# Mutating an antibody against a PIN domain protein

A glutamine on a target helix lies in the middle of this site, among arginines, acidic side chains and hydrophobic patches. The target is a PIN domain-containing protein from Candidatus Methanosuratincola, and the binder is an antibody Fv. All structures and binding outcomes here are computed, not measured.

Target: MALSSDSRRLVILDTNILIYSASKPFNLESEMRQIGFTQIVVPSFVLDELQCIGRGADKRGRFARLAIRIAQGFIRLDAHVEGSDVDEKILRLAKEKRCAVATADSALRRRLISDGIRVLLLKDRRIIDATE

Starting Fv: VH: EVQLQQSGAELVKPGASVKLSCKASGYTFKYQNMYWVKQRPGQGPEWIGEIITLIDEVKFNEKFKSKATLTVDKSSSTAYIQLSSLTSEDSAVYYCSSSGPFTTPSWSMAYWGQGTTLTVSS VL: DVVMTQTPKFLLVSAGDRVTITCKASQSVNNRLAWYQQKPGQSPKLLIYYASKRHTGVPDRFTGSGYGTDFTFTISAVQAEDLAVYFCQQLYSTPYTFGGGTKLEIK

Computed backbone of the complex, before any changes:
């Protein structure tokens, strides 16, 4: 069993923060561990979105493929969560696990905060707790 | 229940090629890597390589890079290893391994196939 | 390549004895170290991952410890069904190398 019962040390990664980490010279794992997260999770539906983006021949597609390689260093969760899109699935999974979400998307950030979910945000190559 | 079911024993002549299979069930195949391991009698296992099933990307132990080809068929949840230019040094049991439905990073080889015995003799 | 030096190569013990097996890595592998049991004619079975965490269904008598280069695997009270070869494996850097193994026999 890879997941611990301490949900305060668990964070779910959004698609966009993985793509940003692929495009930026910083260590996402190191940043997360420094602020107290010991279990860094990439849900299956985020991997699906990265694969879809990764079919593209553009720069974003290349970074999405690199993000999939970066995800090899994290916990990959085969998550069975209902939702109409990736953002809704992230919201429901975070509620279920009672854990934080790391994202670069301000619309998703607002939805997460309104539901009382802790949010980590990428700003200036740093990971910041954007709930407070 | 996670299962990795490997193809049956092979007896082949030197210089031939062989393709061994590993069929996965009990988890969603494309989200987890497949690993391959060689074990000769009386010796410890050797890590051959892995395939990142989502993007069909292979990493090899350099020792096996020219010997082995790793592929997957996602539609049948099956991984393959093809071994070429066989010699007696290739006689071994070959295992596939995966982390299954829930995993730590590439470092979790929690589920193993039953192994396929390859015998290369003249 | 990271070389995993596993000792001892052989152990002959009585049921109930405490068994200690060590693996030493040629460079740090942090906590990315696993221990396996391989009974005769069977595939390896994962016992310990992350150096110290028991895999699901593994009895409490099997424990692991260590960080960096020096790792220890212990069976607190050996039972007859523990007759097997035991391997460590580092999963820090490719190729993910194994120790040479320890054959455990029961008197």
């Amino acid at each position: 069993m890879a997941l611990s019962s301490d949900s305060r040390r668990l964070v779910i990664l959004d698609t966009n923060i993985l793509i940003y980490s692929a495009s930026k010279p910083f260590n996402l794992e190191s940043e997360m561990r420094q602020i107290g997260f010991t279990q860094i999770v990439v849900p299956s539906f985020v991997l699906d979105e990265l694969q879809c983006i990764g079919r593209g021949a553009d720069k974003r597609g290349r970074f999405a493929r690199l993000a999939i390689r970066i995800a090899q260093g994290f916990i990959r969760l085969d998550a069975h969560v209902e939702g109409s899109d990736v953002d809704e699935k992230i919201l429901r999974l975070a509620k279920e696990k009672r854990c934080a979400v790391a994202t670069a998307d301000s619309a998703l950030r607002r939805r997460l905060i309104s539901d009382g979910i802790r949010v980590l945000l990428l700003k200036d190559r740093r990971i910041i707790d954007a709930t407070e | 229940e996670v299962q990795l079911q490997q193809s049956g024993a092979e007896l082949v002549k030197p210089g031939a090629s062989v393709k061994l299979s590993c069929k996965a069930s009990g988890y969603t195949f494309k989200y987890q890597n497949m690993y391959w391991v060689k074990q000769r009698p009386g010796q410890g296992p050797e890590w051959i390589g892995e395939i990142i099933t989502l993007i069909d990307e292979v990493k090899f132990n350099e020792k096996f890079k020219s010997k082995a080809t790793l592929t997957v068929d996602k539609s049948s949840s099956t991984a393959y290893i093809q071994l070429s230019s066989l010699t007696s040094e290739d006689s071994a049991v070959y295992y596939c391994s995966s982390s299954g439905p829930f995993t730590t990073p590439s470092w979790s080889m929690a589920y193993w196939g039953q192994g396929t015995t390859l015998t290369v003799s003249s | 390549d990271v070389v995993m030096t596993q000792t001892p190569k052989f152990l002959l013990v009585s049921a109930g004895d405490r068994v200690t097996i060590t693996c030493k890595a040629s460079q740090s592998v942090n906590n990315r170290l696993a221990w396996y049991q391989q009974k005769p004619g069977q595939s390896p079975k994962l016992l310990i991952y992350y150096a110290s965490k028991r895999h699901t269904g593994v009895p409490d008598r099997f424990t692991g410890s260590g960080y960096g280069t020096d790792f220890t695997f212990t069976i607190s009270a050996v039972q007859a069904e523990d007759l097997a070869v035991y391997f460590c494996q580092q999963l820090y850097s490719t190729p993910y190398t194994f120790g040479g193994g320890t054959k455990l026999e029961i008197k």

That glutamine is Q72. HC and LC mark the antibody's heavy and light chains, each numbered sequentially, and residues without a chain label belong to the target. Each variant is compared with the parent sequence, the best design up to that point.

## HC T104->L + HC S108->A

In CDR-H3, HC T104 grazes I75 and HC S108 has no steady contact. What do leucine and alanine do here?

Prediction: Computed binding goes up, and both mutations are kept. HC L104 packs against M1 and I75, while HC A108 stays out of contact. A larger hydrophobic side chain probably suits these nonpolar neighbors, though neither mutation is tested alone.

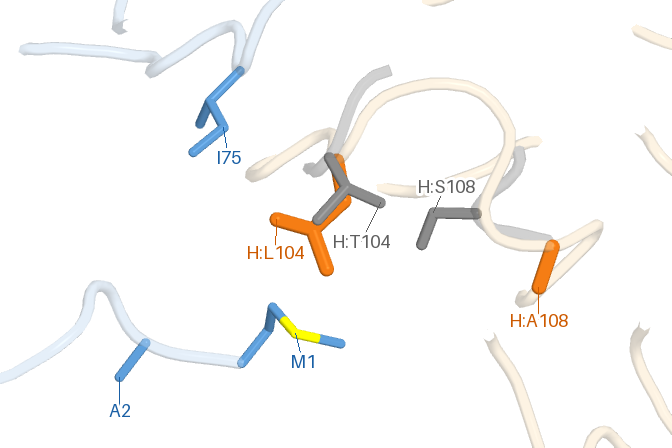
HC T104->L + HC S108->A near target M1, A2 and I75, with old side chains gray, new ones orange and target residues blue. Here and below, any dashes link polar atoms that lie close in one sampled model; some don't hold up in repeat predictions, and the text doesn't count them.

## HC L54->W + HC I55->T + HC L104->T

HC L54 in CDR-H2 packs against L47, Q51 and I68, and its backbone hydrogen-bonds to Q51. HC I55 rests on I68, and HC L104 on M1 and I75. How do a tryptophan and two threonines fare?

Prediction: The variant comes out far behind in the prediction, with no reliable placement on the target. Tryptophan may fit the helical surface poorly, and the threonines offer less hydrophobic area.

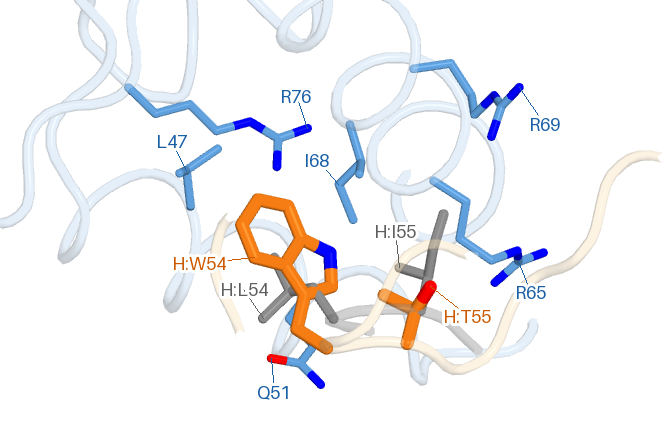
HC L54->W + HC I55->T beside target L47, Q51, R65 and I68.

## HC N33->L + HC S106->G

HC N33 in CDR-H1 hydrogen-bonds to Q72, while HC S106 has no lasting contact. What follows when both lose their polar groups?

Prediction: The pair is predicted to be helpful and enters the parent sequence. HC L33 packs on Q72, HC G106 brushes G73, and HC S99 gains a hydrogen bond to R76. HC Y31 loses its packing on D78, as does HC L104 on I75. Covering Q72's aliphatic stem may be worth more than the old hydrogen bond.

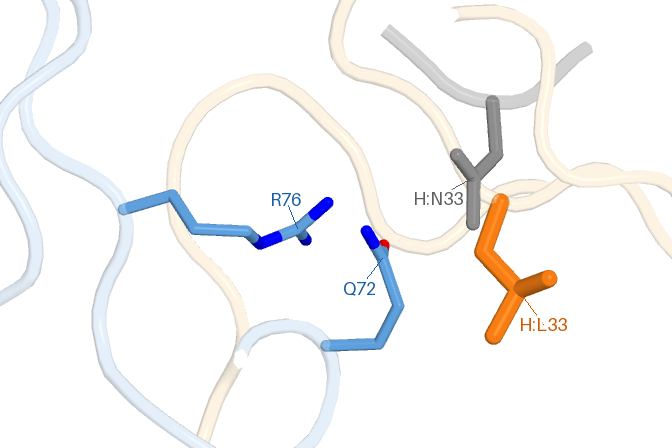
HC N33->L with target Q72 and R76.

## HC S99->K + LC L91->Y

HC S99 hydrogen-bonds to R76, and LC L91 in CDR-L3 has no steady contact. What happens with lysine and tyrosine?

Prediction: Computed binding goes down, so the parent stays. HC K99 bonds to the Q72 backbone and packs on R76, bringing two positive charges close together. LC Y91 makes no steady contact, and LC Y50 loses its hydrogen bond to E29. Uncompensated repulsion is a plausible cost.

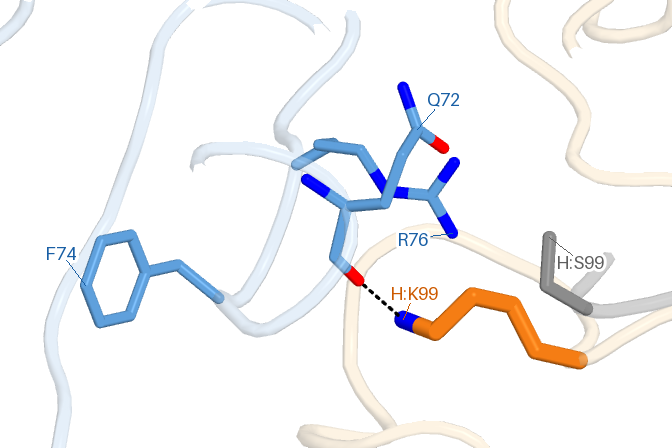
HC S99->K among target Q72, F74 and R76.

## HC I52->T + HC F102->K + LC Y50->E

HC I52 packs on R69 and Q72, HC F102 lies against L77, and LC Y50 bonds to E29. How does a more polar set compare?

Prediction: It is expected to reduce affinity sharply and is dropped. No convincing complex emerges. Lost hydrophobic packing could be responsible, as could an acid facing E29.

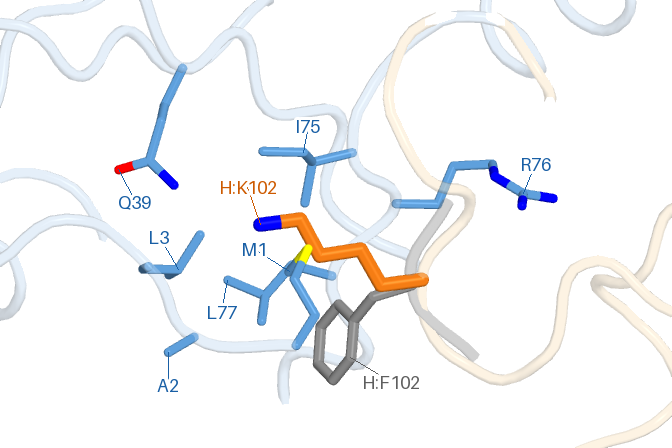
HC F102->K near target I75, R76 and L77, with the variant overlaid on the earlier design's pose.

## HC Y31->E + HC L54->T + LC R32->Q

HC Y31 packs on S44, L47 and D48 and hydrogen-bonds to D48 and R76. HC L54 covers L47, Q51 and I68, and LC R32 forms a salt bridge with E29. What does replacing all three do?

Prediction: The variant is predicted to bind far worse, and its position is uncertain. Glutamate near D48 probably brings repulsion, while the other mutations remove hydrophobic bulk and a charge partner. The parent stands.

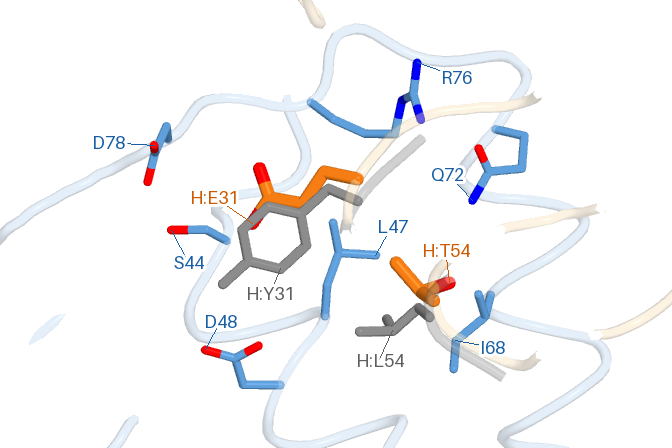
HC Y31->E + HC L54->T near target S44, L47, D48 and I68, overlaid on the earlier design's pose.

## HC K59->P + HC T103->P + LC R32->K

HC K59 skims R69, HC T103 has no steady contact, and LC R32 pairs with E29. What comes of two prolines and a lysine?

Prediction: This set comes out behind in the prediction and is set aside. HC P59 still skims R69, HC P103 packs on M1, and LC K32 keeps the salt bridge. LC Y50 loses its bond to E29, but contacts are gained elsewhere, so they do not clearly explain the decline.

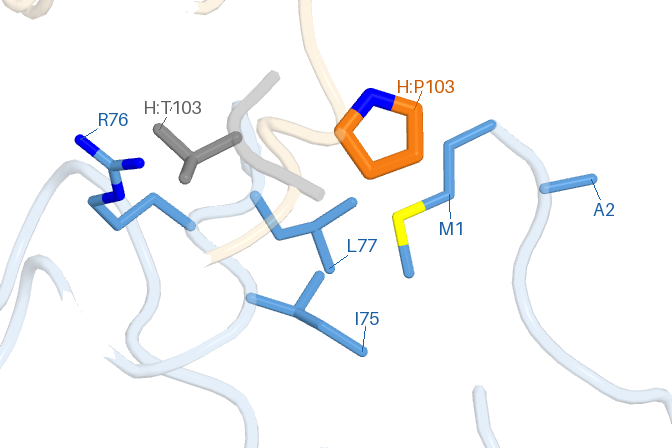
HC T103->P near target M1, I75 and L77, with the old binder overlaid on the new pose.

## HC K30->R + HC I55->F

HC K30 forms a salt bridge with D48, and HC I55 packs on R65 and I68. How do larger side chains of similar chemistry perform?

Prediction: Computed binding drops steeply, leaving the parent in place. The variant has no dependable pose. Charge and hydrophobicity are preserved, so shape is the likelier problem.

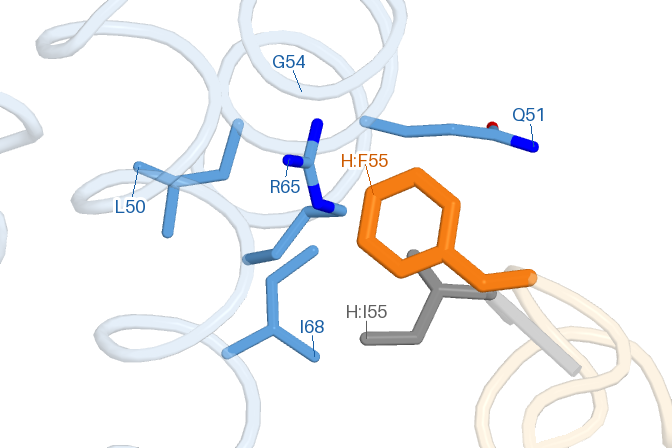
HC I55->F beside target Q51, R65 and I68.

## HC Q32->E + HC S99->K + HC W107->F

HC Q32 lightly touches Q72 and R76, HC S99 bonds to R76, and HC W107 packs on Q72 and G73. What does this combination do?

Prediction: It is expected to enhance affinity and becomes the parent sequence. HC E32 forms a salt bridge with R76, and HC K99 again reaches the Q72 backbone. HC F107 retains the packing, HC P105 settles on I75, and HC G106 bonds backbone to backbone with G73. The new acid may offset the repulsion between HC K99 and R76.

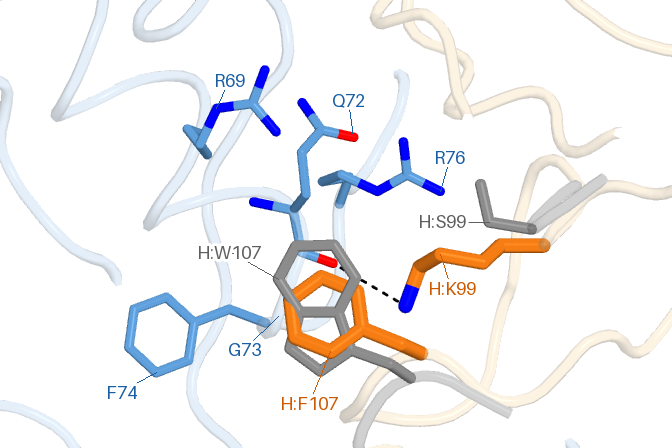
HC S99->K + HC W107->F around target Q72, G73 and R76.

## HC E32->Q + HC G106->S + LC R32->Y

HC E32 pairs with R76, HC G106 bonds to the G73 backbone, and LC R32 pairs with E29 while lying close to R33. What is the effect of two reversions and a tyrosine?

Prediction: The mutations are predicted to be harmful together, and none is kept. The new residues only graze the target. The lost salt bridges and backbone bond probably account for this, and HC K99 again lacks its compensating acid.

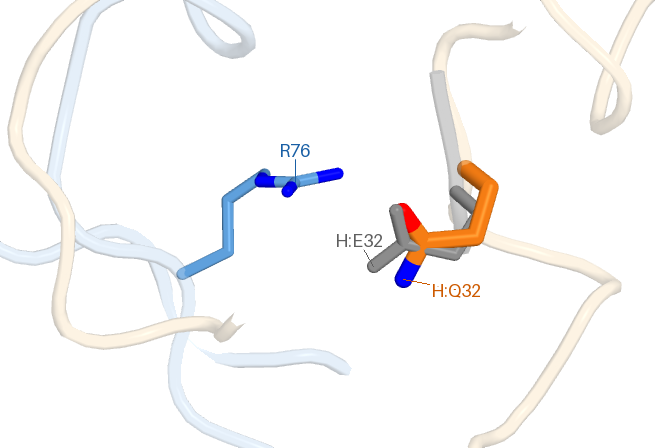
HC E32->Q next to target R76.

## HC K30->H + HC L54->A + HC F107->Q

HC K30 pairs with D48, HC L54 sits on L47, Q51 and I68, and HC F107 covers Q72 and G73. How do histidine, alanine and glutamine compare?

Prediction: The variant is predicted to bind much worse than the parent, which stays. It cannot be placed with confidence. Mostly neutral histidine is a poor partner for D48, and the other mutations likely strip away packing.

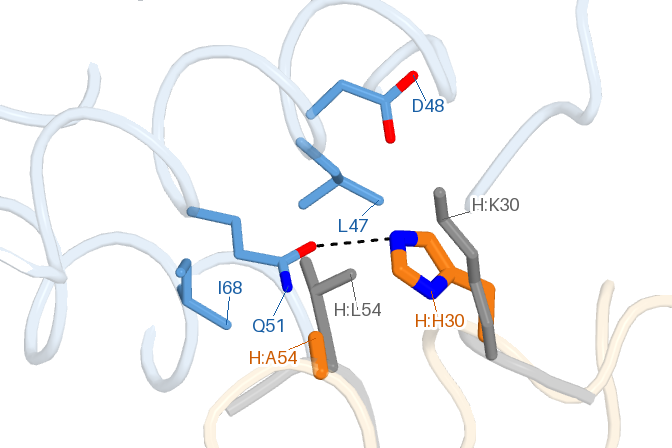
HC L54->A + HC K30->H by target L47, D48, Q51 and I68.

## HC L54->V + HC T103->V + LC Y50->H

HC L54 spans L47, Q51 and I68, HC T103 brushes I75 and R76, and LC Y50 bonds to E29. What do these fairly conservative mutations do?

Prediction: Computed binding goes down a long way, and the variant is discarded. HC V54 packs only on Q51, HC V103 makes glancing contacts, and LC H50 loses E29. Valine seems too short to span the patch. With tryptophan, threonine and alanine also in variants that fall far behind, leucine's shape appears to matter.

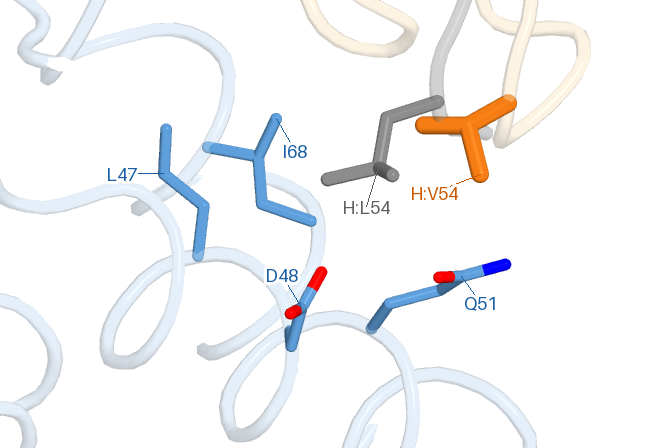
HC L54->V facing target L47, Q51 and I68.

## HC T28->D + HC E32->D + HC L33->G

In CDR-H1, HC T28 hydrogen-bonds to D78, HC E32 pairs with R76, and HC L33 packs on Q72. What happens with two aspartates and a glycine?

Prediction: A large loss of affinity is expected, so the parent is retained. HC D28 and HC D32 hardly reach their partners, and HC G33 loses contact. The bonds to the Q72 and G73 backbone also vanish. Aspartate is probably too short for R76 and repelled by D78.

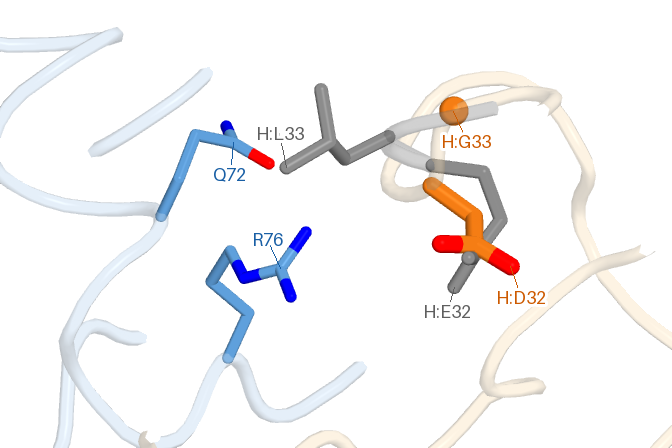
HC E32->D + HC L33->G with target Q72 and R76.

## HC E50->D + HC P101->D + HC F107->T

HC E50 forms a salt bridge with R69, HC P101 grazes R76, and HC F107 packs on Q72 and G73. How do two aspartates and a threonine fare?

Prediction: The variant is predicted to bind worse and is not carried forward. HC D50 keeps the salt bridge, but HC D101 has no steady contact and HC T107 only brushes the helix. HC E57 also loses a salt bridge with R65. Removing the aromatic cover is one likely cost.

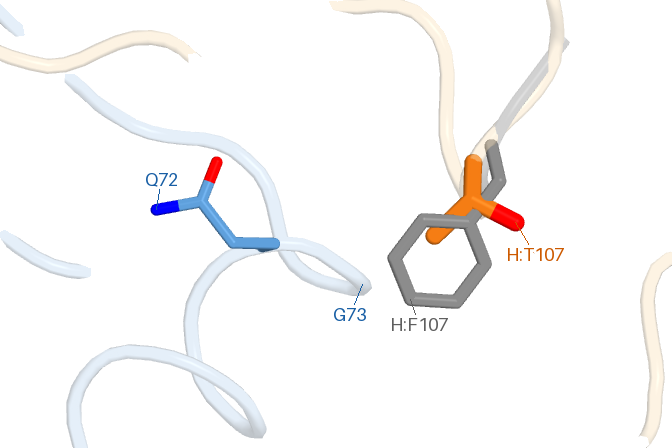
HC F107->T over target Q72 and G73.

## HC T103->R + HC P105->I + LC L91->Y

HC T103 skims I75 and R76, HC P105 packs on I75, and LC L91 has no steady contact. What do arginine, isoleucine and tyrosine bring?

Prediction: The variant comes out ahead in the prediction and is kept. HC R103 merely grazes I75, and the other new residues make no steady contact, so any benefit seems indirect. HC T28 gains a backbone bond to R76, and HC Y31 packs on R76 while its backbone bond moves to Q72. HC K99 no longer sits close to R76's charge.

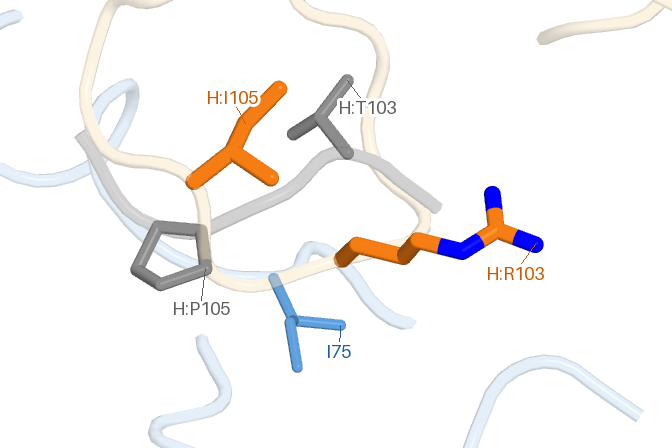
HC T103->R + HC P105->I near target I75, with the old binder overlaid on the new pose.

## The resulting design

This last variant is the best overall, with a confidently modelled interface and far better predicted binding than the start.

Final Fv: VH: EVQLQQSGAELVKPGASVKLSCKASGYTFKYELMYWVKQRPGQGPEWIGEIITLIDEVKFNEKFKSKATLTVDKSSSTAYIQLSSLTSEDSAVYYCSSKGPFRLIGFAMAYWGQGTTLTVSS VL: DVVMTQTPKFLLVSAGDRVTITCKASQSVNNRLAWYQQKPGQSPKLLIYYASKRHTGVPDRFTGSGYGTDFTFTISAVQAEDLAVYFCQQYYSTPYTFGGGTKLEIK

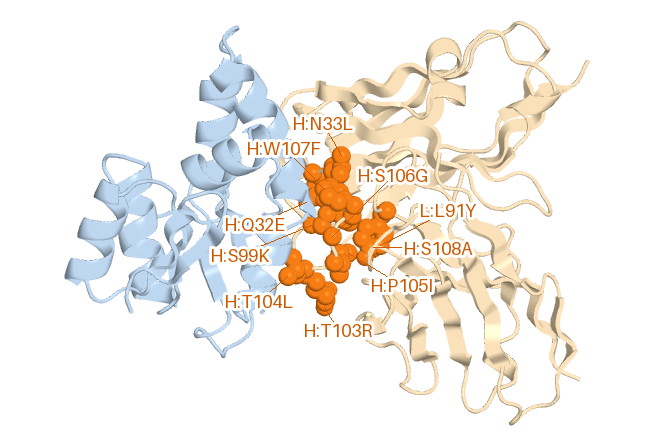
The final complex, with the target pale blue, the binder pale orange and side chains that differ from the start as orange spheres.

## What does this target want from a binder?

Mutations always come in groups here, so single-position preferences are inferences. On the helices, the predictions favor leucine at HC 54 across L47, Q51 and I68, with isoleucine beside it at HC 55. They favor leucine at HC 33 and an aromatic ring at HC 107 over Q72, and glycine at HC 106 near G73. HC Y31 covers S44, L47, D48 and R76, while HC L104 packs on R33, I40, F74 and I75.

The favored polar contacts need both the matching chemistry and enough reach. HC K30 meets D48, HC E32 meets R76, an acid at HC 50 meets R69, and HC T28 bonds to D78. LC R32 and LC Y50 hold E29.

The predictions disfavor resizing HC L54, shortening HC E32, removing the ring at HC 107, and placing acids opposite D48, D78 or E29. Lysine at HC 99 is favored only in designs that also carry glutamate at HC 32.